# Mutating an antibody Fv against a TfoX C-terminal domain-containing protein

Target, a TfoX C-terminal domain-containing protein from Alphaproteobacteria: MSDLETLPNIGKVLARRLQTAGIGSSAELRRLGDAAAFRRLRAVLPDDACVSTRLALAGAVRGVRWHDLDPALRQKLAAEAKAPS

Starting Fv: VH: QVQLQQSGPRLVRPSQTLSLTCAISGDSISSTTATWSWIRQSPSRGLEWLGRTWRKSSWYNDYAVSVKSRITVNPDTSRNQFTLQLNSVTPEDTALYYCARRGGGGPGGFETLFDYWGQGTLVTVSS VL: QSALTQPASVSGSPGQSITISCTGTSSDIGGGFGVNWYQQHPDKAPKVLLYEDSQRPSGVSSRFSGSKSGNTASLTISGLQAEDQADYHCSSLDDDQLYVFGGGTKLTVL

Backbone model:
């Protein structure tokens, strides 16, 4: 059973996207890391969900709400998620 | 300029399927930087987002929890359009239905902007 | 029952400033997702007024401004004019990256 929804910033839809991408647990997400998890999801995400998903994953792996991430880190990750892959 | 033109019946009986079409000009349904949504509006609930479709390696969908068991949004690339099907309708599905495009992102990173809307189709569900 | 709460109506006189609130939860507005505002005149589709909390598209008057604090976003219209009489809608993403809207606010200019 997936425990992804117990992480901050991850609801039913993002949990399903992670599972479809082969990331089925919080332990697997933490081991893989947020950057690698995002690279898997980016290929299928609508463009209007890229920045929010990138920040959600960064917060989830760090155990915080994404708006509690360091502001400089938030800006860096948001800019990277907007860049063409 | 992008334009969205809606068509479909305006009266549907309860338990039937509501079907609407949104034809796109000035853009491609297959654009990888856009998403294509259906939104409805009623006096009691205001605007309500229903679902979207978009193209990447394949076609993908997201649906609002309130309708996910009954809704399908399909692209039609040959006609450059997309459709709404809402099954098992009740009078509570009576609403003004819009299609809308969500284009590429703005500055600042949260990209929830619907920049082009269809003209609206008032659908009444009644016996 | 809309996901975001707006007052049903607001009124003001020409030249006044008014504010329309949009309140959600920590799972939508409070999550820090950008709030959009749409203006809708009678029998017309909504038109983008503000995006990403406070950004104005080209052609939108600086009389329209936006802010956000906690779970509440606000649209302020200064120097009210007769043509501002319309419905105003807010929207945000939720924690599932799905769109949610407010119930709408009817602004009357008296």
């Amino acid at each position: 059973m997936s425990d992804l929804e117990t992480l901050p910033n991850i609801g039913k839809v993002l949990a399903r996207r992670l599972q479809t991408a082969g990331i089925g647990s919080s332990a697997e997400l933490r081991r893989l890391g947020d950057a690698a998890a995002f690279r898997r999801l980016r290929a299928v995400l609508p463009d209007d969900a890229c920045v929010s998903t990138r920040l959600a994953l960064a917060g989830a792996v760090r155990g915080v709400r994404w708006h509690d991430l360091d502001p400089a880190l938030r800006q860096k990750l948001a800019a990277e998620a907007k860049a063409p892959s | 300029q992008v334009q969205l033109q809606q068509s479909g019946p305006r009266l549907v009986r309860p338990s039937q399927t509501l079907s609407l079409t949104c034809a796109i000009s000035g853009d491609s349904i297959s654009s990888t930087t856009a998403t294509w949504s259906w939104i409805r509006q009623s006096p009691s609930r205001g605007l309500e987002w229903l679902g979207r479709t978009w193209r990447k390696s394949s076609w993908y969908n997201d649906y609002a929890v309130s309708v996910k068991s009954r809704i399908t949004v399909n692209p039609d690339t040959s006609r450059n359009q997309f459709t709404l099907q809402l099954n098992s309708v009740t009078p509570e599905d009576t609403a003004l239905y819009y299609c809308a495009r969500r284009g590429g992102g703005g500055p600042g990173g949260f990209e929830t902007l619907f920049d082009y809307w269809g003209q609206g189709t008032l659908v009444t569900v009644s016996s | 029952q809309s996901a975001l709460t707006q007052p049903a109506s607001v009124s003001g006189s020409p030249g006044q400033s008014i504010t329309i609130s949009c309140t959600g939860t920590s799972s939508d507005i409070g999550g820090g997702f950008g709030v959009n505002w749409y203006q809708q005149h009678p029998d017309k589709a909504p038109k983008v007024l503000l995006y990403e909390d406070s950004q104005r598209p080209s052609g939108v008057s600086s009389r329209f401004s936006g802010s956000k604090s906690g779970n509440t976003a606000s649209l302020t219209i200064s120097g009210l004019q007769a043509e501002d009489q319309a419905d105003y809608h807010c929207s945000s993403l939720d924690d599932d990256q799905l769109y949610v809207f407010g119930g709408g606010t009817k602004l009357t200019v008296l």

The site includes the target's hydrophobic V44–P46 stretch and acidic D47 and D48, met mainly by the heavy chain (HC). The light chain (LC) meets the start of a helix at G11–V13, along with A49, S52 and R65–H67.

Binder residues carry HC or LC, unprefixed residues are the target's, and numbering is sequential along each chain. Nothing here is assayed: structures and outcomes alike are predictions. Each round mutates the parent, the best design so far, and only an improvement replaces it.

## HC T35K/LC G32V

Does HC T35K/LC G32V improve on the parent's binding?

No, predicted binding declines sharply. In the parent, HC T35 rests against P46 and LC G32 grazes W66. The variant has no reliable pose, so crowding by the long lysine is only a possibility.

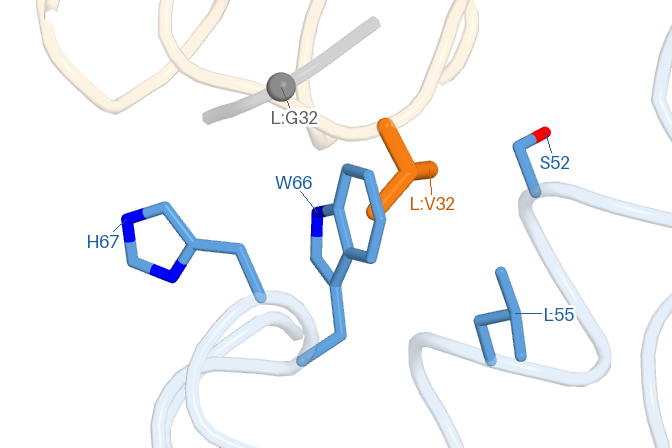
LC G32V near target S52, L55, W66 and H67, with the old side chain gray, the new orange and the target's residues blue. Throughout, dashed lines are the polar contacts of just the one model drawn; the text goes by what most predictions agree on, which may be fewer bonds.

## HC R102T/LC F33W

Suppose HC R102T/LC F33W is present. Is this a poorer binder?

No, it is predicted to be a better one, and becomes the parent. HC T102 replaces arginine's salt bridge to D48 with a hydrogen bond, while LC W33 keeps phenylalanine's contacts with S52 and W66. The compact threonine may fit more easily, or the larger ring may cover more surface.

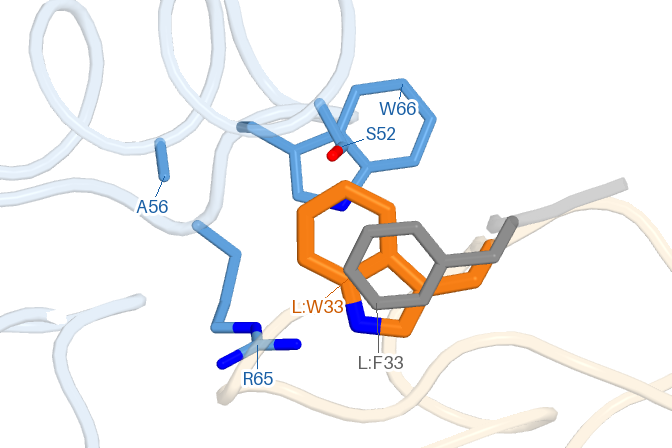
LC F33W with target S52, R65 and W66.

## HC T35K/LC D95E

Following HC T35K/LC D95E, how does binding compare with the parent's?

It is predicted to be far worse. The parent's HC T35 touches P46 and now hydrogen-bonds to D48, while LC D95 pairs with R65. No dependable pose emerges; both replacements may be too long despite their suitable charges.

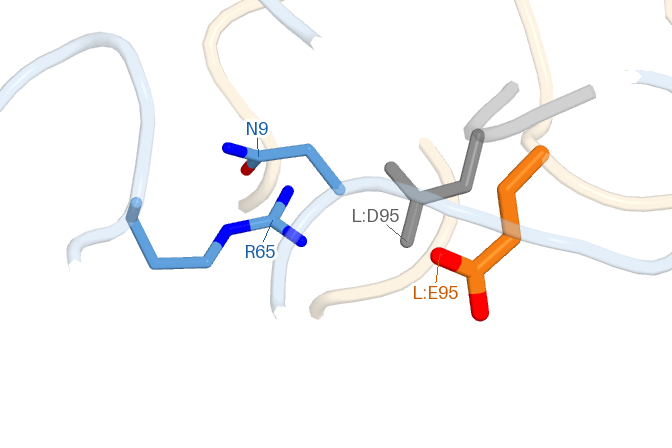
LC D95E with target N9 and R65.

## HC K56I/G109D

Is binding stronger with HC K56I/G109D?

No, computed binding falls steeply, leaving the pose uncertain. Isoleucine cannot reproduce the salt bridge to D47 made by HC K56, which also lies along A43 and V44. HC G109 only brushes K82. Added negative charge may suit this acidic patch poorly.

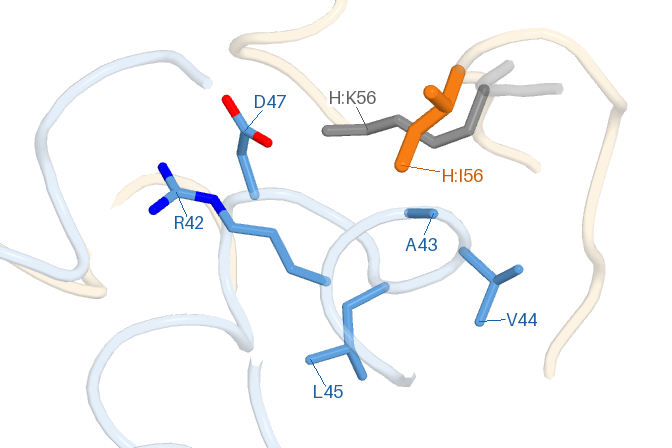
HC K56I with target A43, V44 and D47.

## HC R52K/W54S

Would HC R52K/W54S weaken the binder?

Yes, greatly, in the prediction. HC R52 pairs with D48, though close to the like-charged R17. HC W54 covers L45 and P46 and hydrogen-bonds to the V44 backbone. The new contacts are unresolved, but serine seems too small to replace that ring.

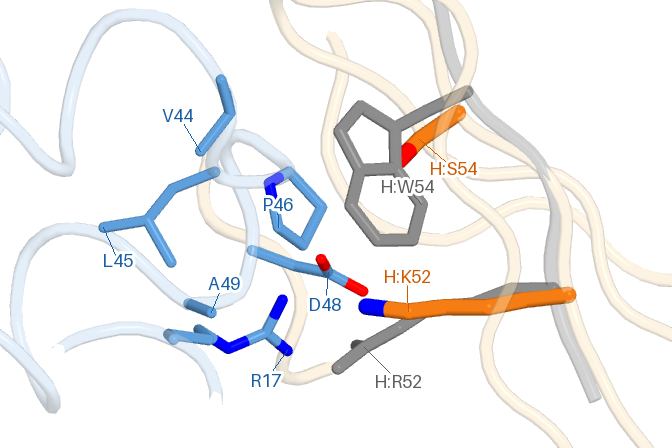
HC R52K/W54S with target R17, V44, P46 and D48.

## HC T35L/LC Q97H

How does HC T35L/LC Q97H compare with the parent?

It is modelled to bind far worse, with no trustworthy pose. Leucine lacks the hydroxyl that HC T35 offers D48, and a rigid histidine may fit poorly where LC Q97 meets A49 and S52.

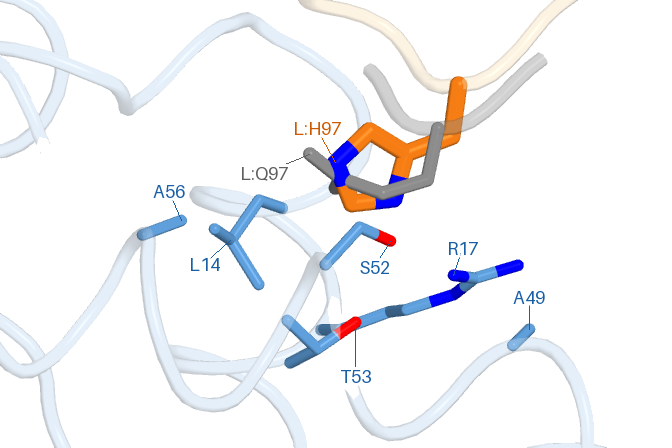
LC Q97H with target A49, S52 and T53.

## HC K56W/LC Y99W

Does the HC K56W/LC Y99W version bind better?

No, expected binding drops heavily. In the parent, HC K56 forms a salt bridge with D47 and LC Y99 hydrogen-bonds to D48. The variant cannot be placed confidently, perhaps because bulky tryptophans serve these acids poorly.

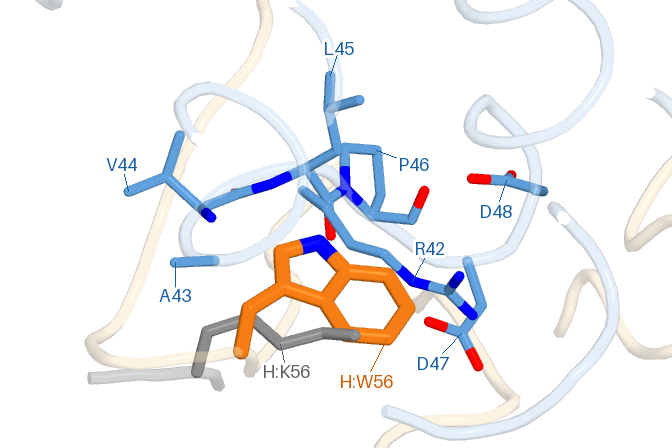
HC K56W with target A43, V44 and D47.

## HC G108Y/E111N

Suppose the parent takes HC G108Y/E111N. Does binding suffer?

No, predicted binding improves, and both mutations carry forward. HC E111 lies against D48, acid against acid, whereas neutral HC N111 only skims it, plausibly easing repulsion. HC G108 grazes K82 and its replacement finds no stable partner, so contacts suggest no role for the tyrosine. Neither mutation is tested alone.

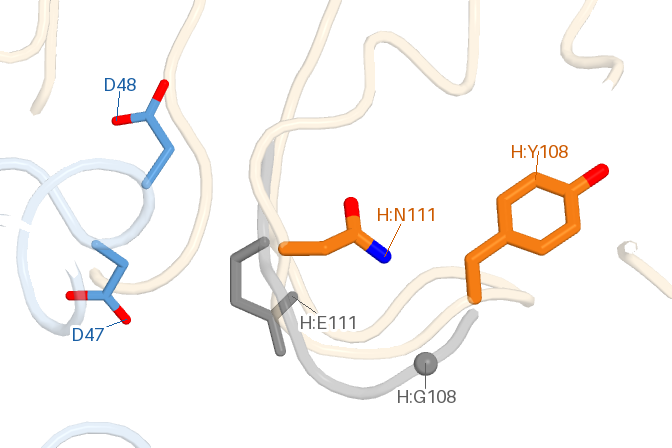
HC G108Y/E111N with target D47 and D48.

## HC Y60V/LC Q97Y

After HC Y60V/LC Q97Y, where does binding stand?

It is computed to be far below the parent's, without a settled pose. Valine may fall short of V44, which HC Y60 touches, while tyrosine may overfill the place of LC Q97 beside A49.

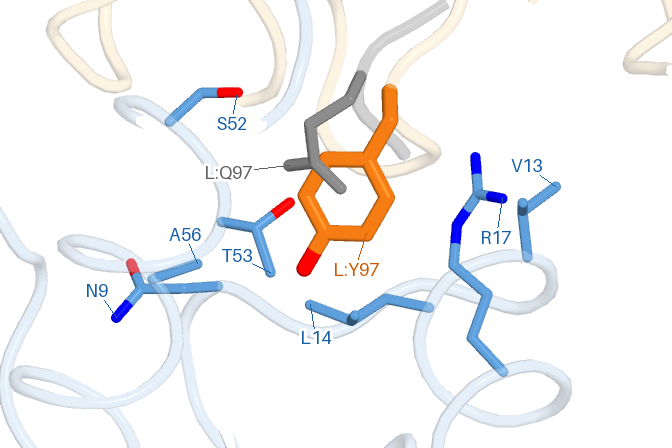
LC Q97Y with target L14, S52 and T53.

## HC T112Y/LC D96Y

Is HC T112Y/LC D96Y an improvement?

No, predicted binding is much weaker, and the pose is unclear. LC D96 hydrogen-bonds to the backbone of G11 through L14. Aspartate suits the exposed amides at a helix's start, an arrangement tyrosine probably loses. HC T112 has only slight contact with D48.

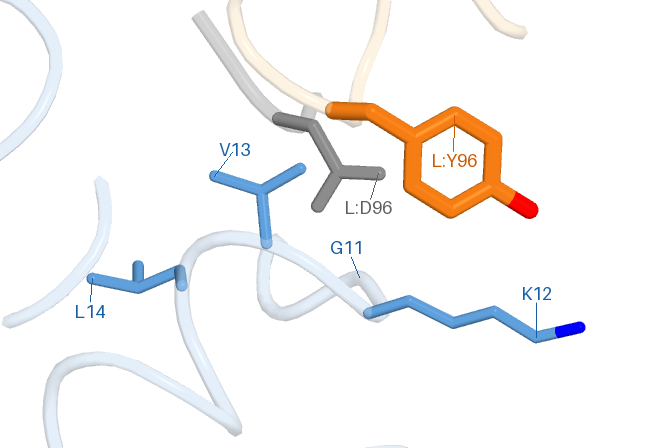
LC D96Y with target G11 through L14.

## LC D95L/L98I

Would LC D95L/L98I make a poorer binder?

Yes, a far poorer one by prediction. LC L95 still touches N9 but loses the R65 salt bridge, a likely cost, and LC I98 gives up a faint contact with V13. Elsewhere, HC T35 loses its packing against D48, and hydrogen bonds from HC K56 to L45 and LC S26 to R65 disappear.

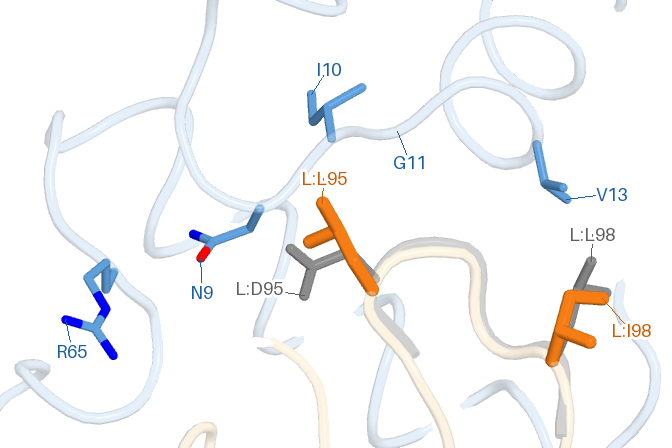
LC D95L/L98I with target N9, V13 and R65.

## LC D96E/L98W

With LC D96E/L98W, how does the binder fare?

Its modelled binding is far worse, and its placement unreliable. Glutamate keeps the charge of LC D96 but may overshoot the G11–L14 backbone. Tryptophan could also crowd V13, which LC L98 only brushes.

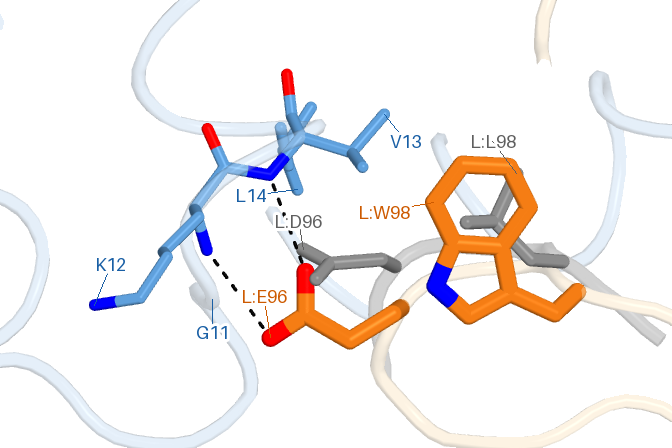
LC D96E/L98W with target G11 through L14.

## HC T35S/LC Q97A

Does HC T35S/LC Q97A strengthen binding?

No, predicted binding declines greatly. Both mutations trim side chains that touch the target, HC T35 at D48 and LC Q97 at A49. Serine keeps a hydroxyl, so lost packing may matter, though no firm pose confirms this.

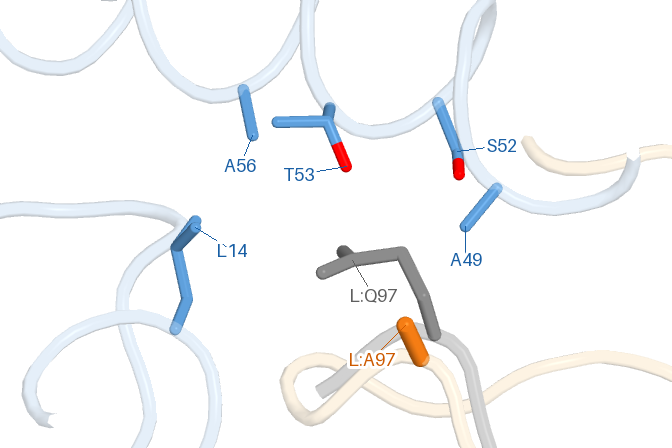
LC Q97A with target A49, S52 and T53.

## LC S26D/W33L

If LC S26D/W33L is introduced, does binding weaken?

No, it is predicted to be about as good, and the parent stays. LC D26 keeps the backbone hydrogen bond to R65, adding a salt bridge there and a hydrogen bond to H67. LC L33 retains S52 and W66 and adds V51. The lost ring, or a lost hydrogen bond from LC D96 to K12, may offset these gains.

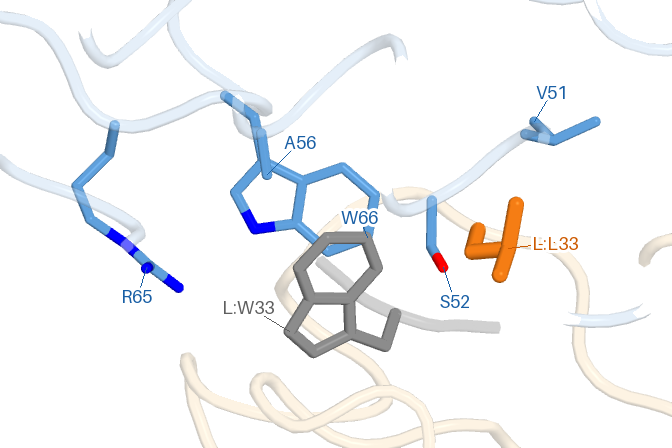
LC W33L with target V51, S52 and W66.

## LC S26Y/Q97M

Following LC S26Y/Q97M, how does binding compare?

It is computed to be worse. LC Y26 trades the backbone hydrogen bond to R65 for packing and a hydrogen bond with H67. LC M97 keeps A49 and adds S52, while HC T35 loses packing against D48. These exchanges do not clearly explain the decline.

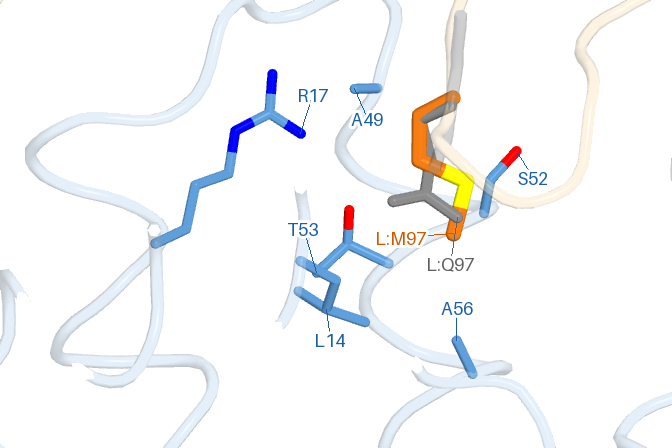
LC Q97M with target A49, S52 and T53.

## HC T35E/Y60T

Does HC T35E/Y60T bind better than the parent?

No, expected binding is much poorer, with no convincing pose. Glutamate probably repels D48, to which HC T35 hydrogen-bonds, and threonine may not reach V44 as HC Y60 does.

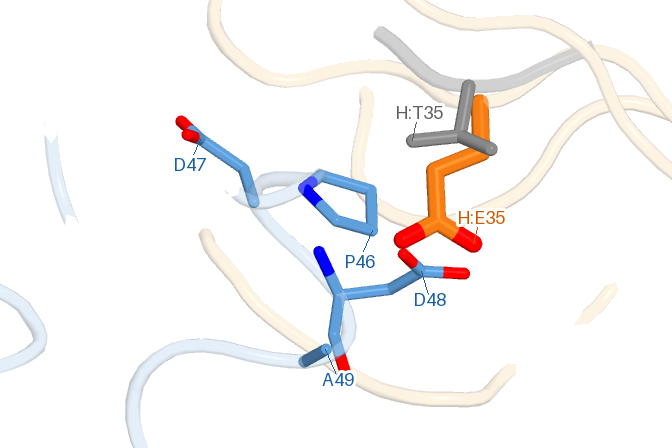
HC T35E with target P46, D47 and D48.

## HC F110S/LC G32E

Suppose HC F110S/LC G32E is present. Is the binder poorer?

No, it is predicted to be far better, and both mutations are kept. Where LC G32 merely grazes W66 and H67, LC E32 lies against L55, R74 and A78 and forms a salt bridge with R74. HC S110 gives up phenylalanine's contacts with V51 and K82, and LC S26 loses its bond to R65. The new charge pair plausibly outweighs these losses, though removing the ring may also help.

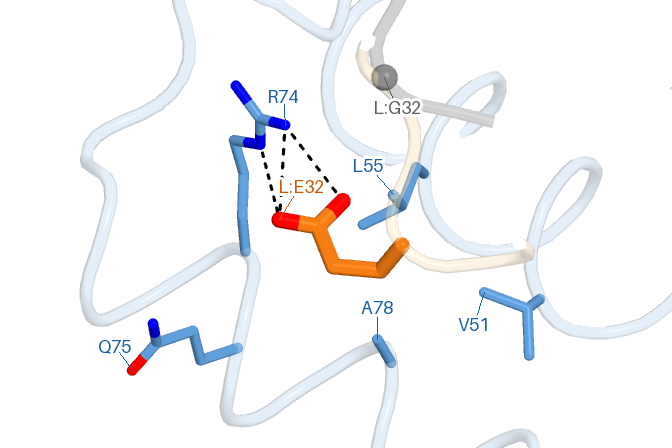
LC G32E with target L55, R74 and A78.

## What this target wants from a binder

The best design carries HC R102T/G108Y/F110S/E111N and LC G32E/F33W, and is predicted to bind far better than the start: VH: QVQLQQSGPRLVRPSQTLSLTCAISGDSISSTTATWSWIRQSPSRGLEWLGRTWRKSSWYNDYAVSVKSRITVNPDTSRNQFTLQLNSVTPEDTALYYCARTGGGGPYGSNTLFDYWGQGTLVTVSS VL: QSALTQPASVSGSPGQSITISCTGTSSDIGGEWGVNWYQQHPDKAPKVLLYEDSQRPSGVSSRFSGSKSGNTASLTISGLQAEDQADYHCSSLDDDQLYVFGGGTKLTVL

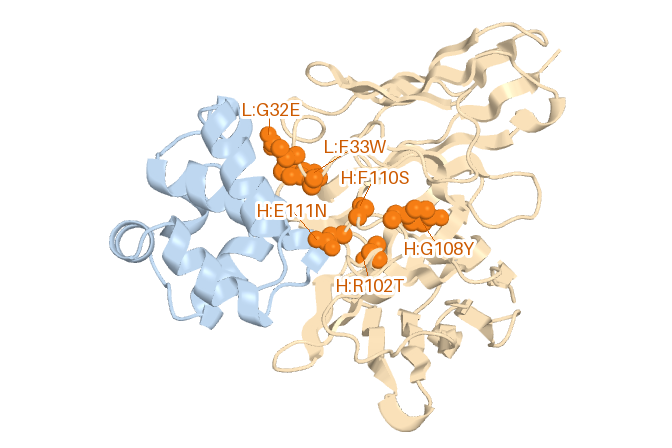
The final complex, with the target pale blue, the binder pale orange and side chains that differ from the start as orange spheres.

Because mutations come in pairs, preferences at single positions are inferred. The predictions favor surrounding D48 with hydroxyls from HC T35, HC T102 and LC Y99, with a neutral residue at HC 111. They favor positive HC R52 and HC K56 opposite D48 and D47, and aromatic HC W54 and HC Y60 over V44–P46.

On the light chain, they favor acids: LC E32 for R74, LC D95 for R65 and the short LC D96 for the backbone at K12 and V13. A hydrophobic side chain at LC 33 suits W66, and glutamine at LC 97 suits A49.

The predictions argue against acids next to D48, removing the salt bridges to D47 or R65, and resizing HC T35, LC D96 or LC Q97.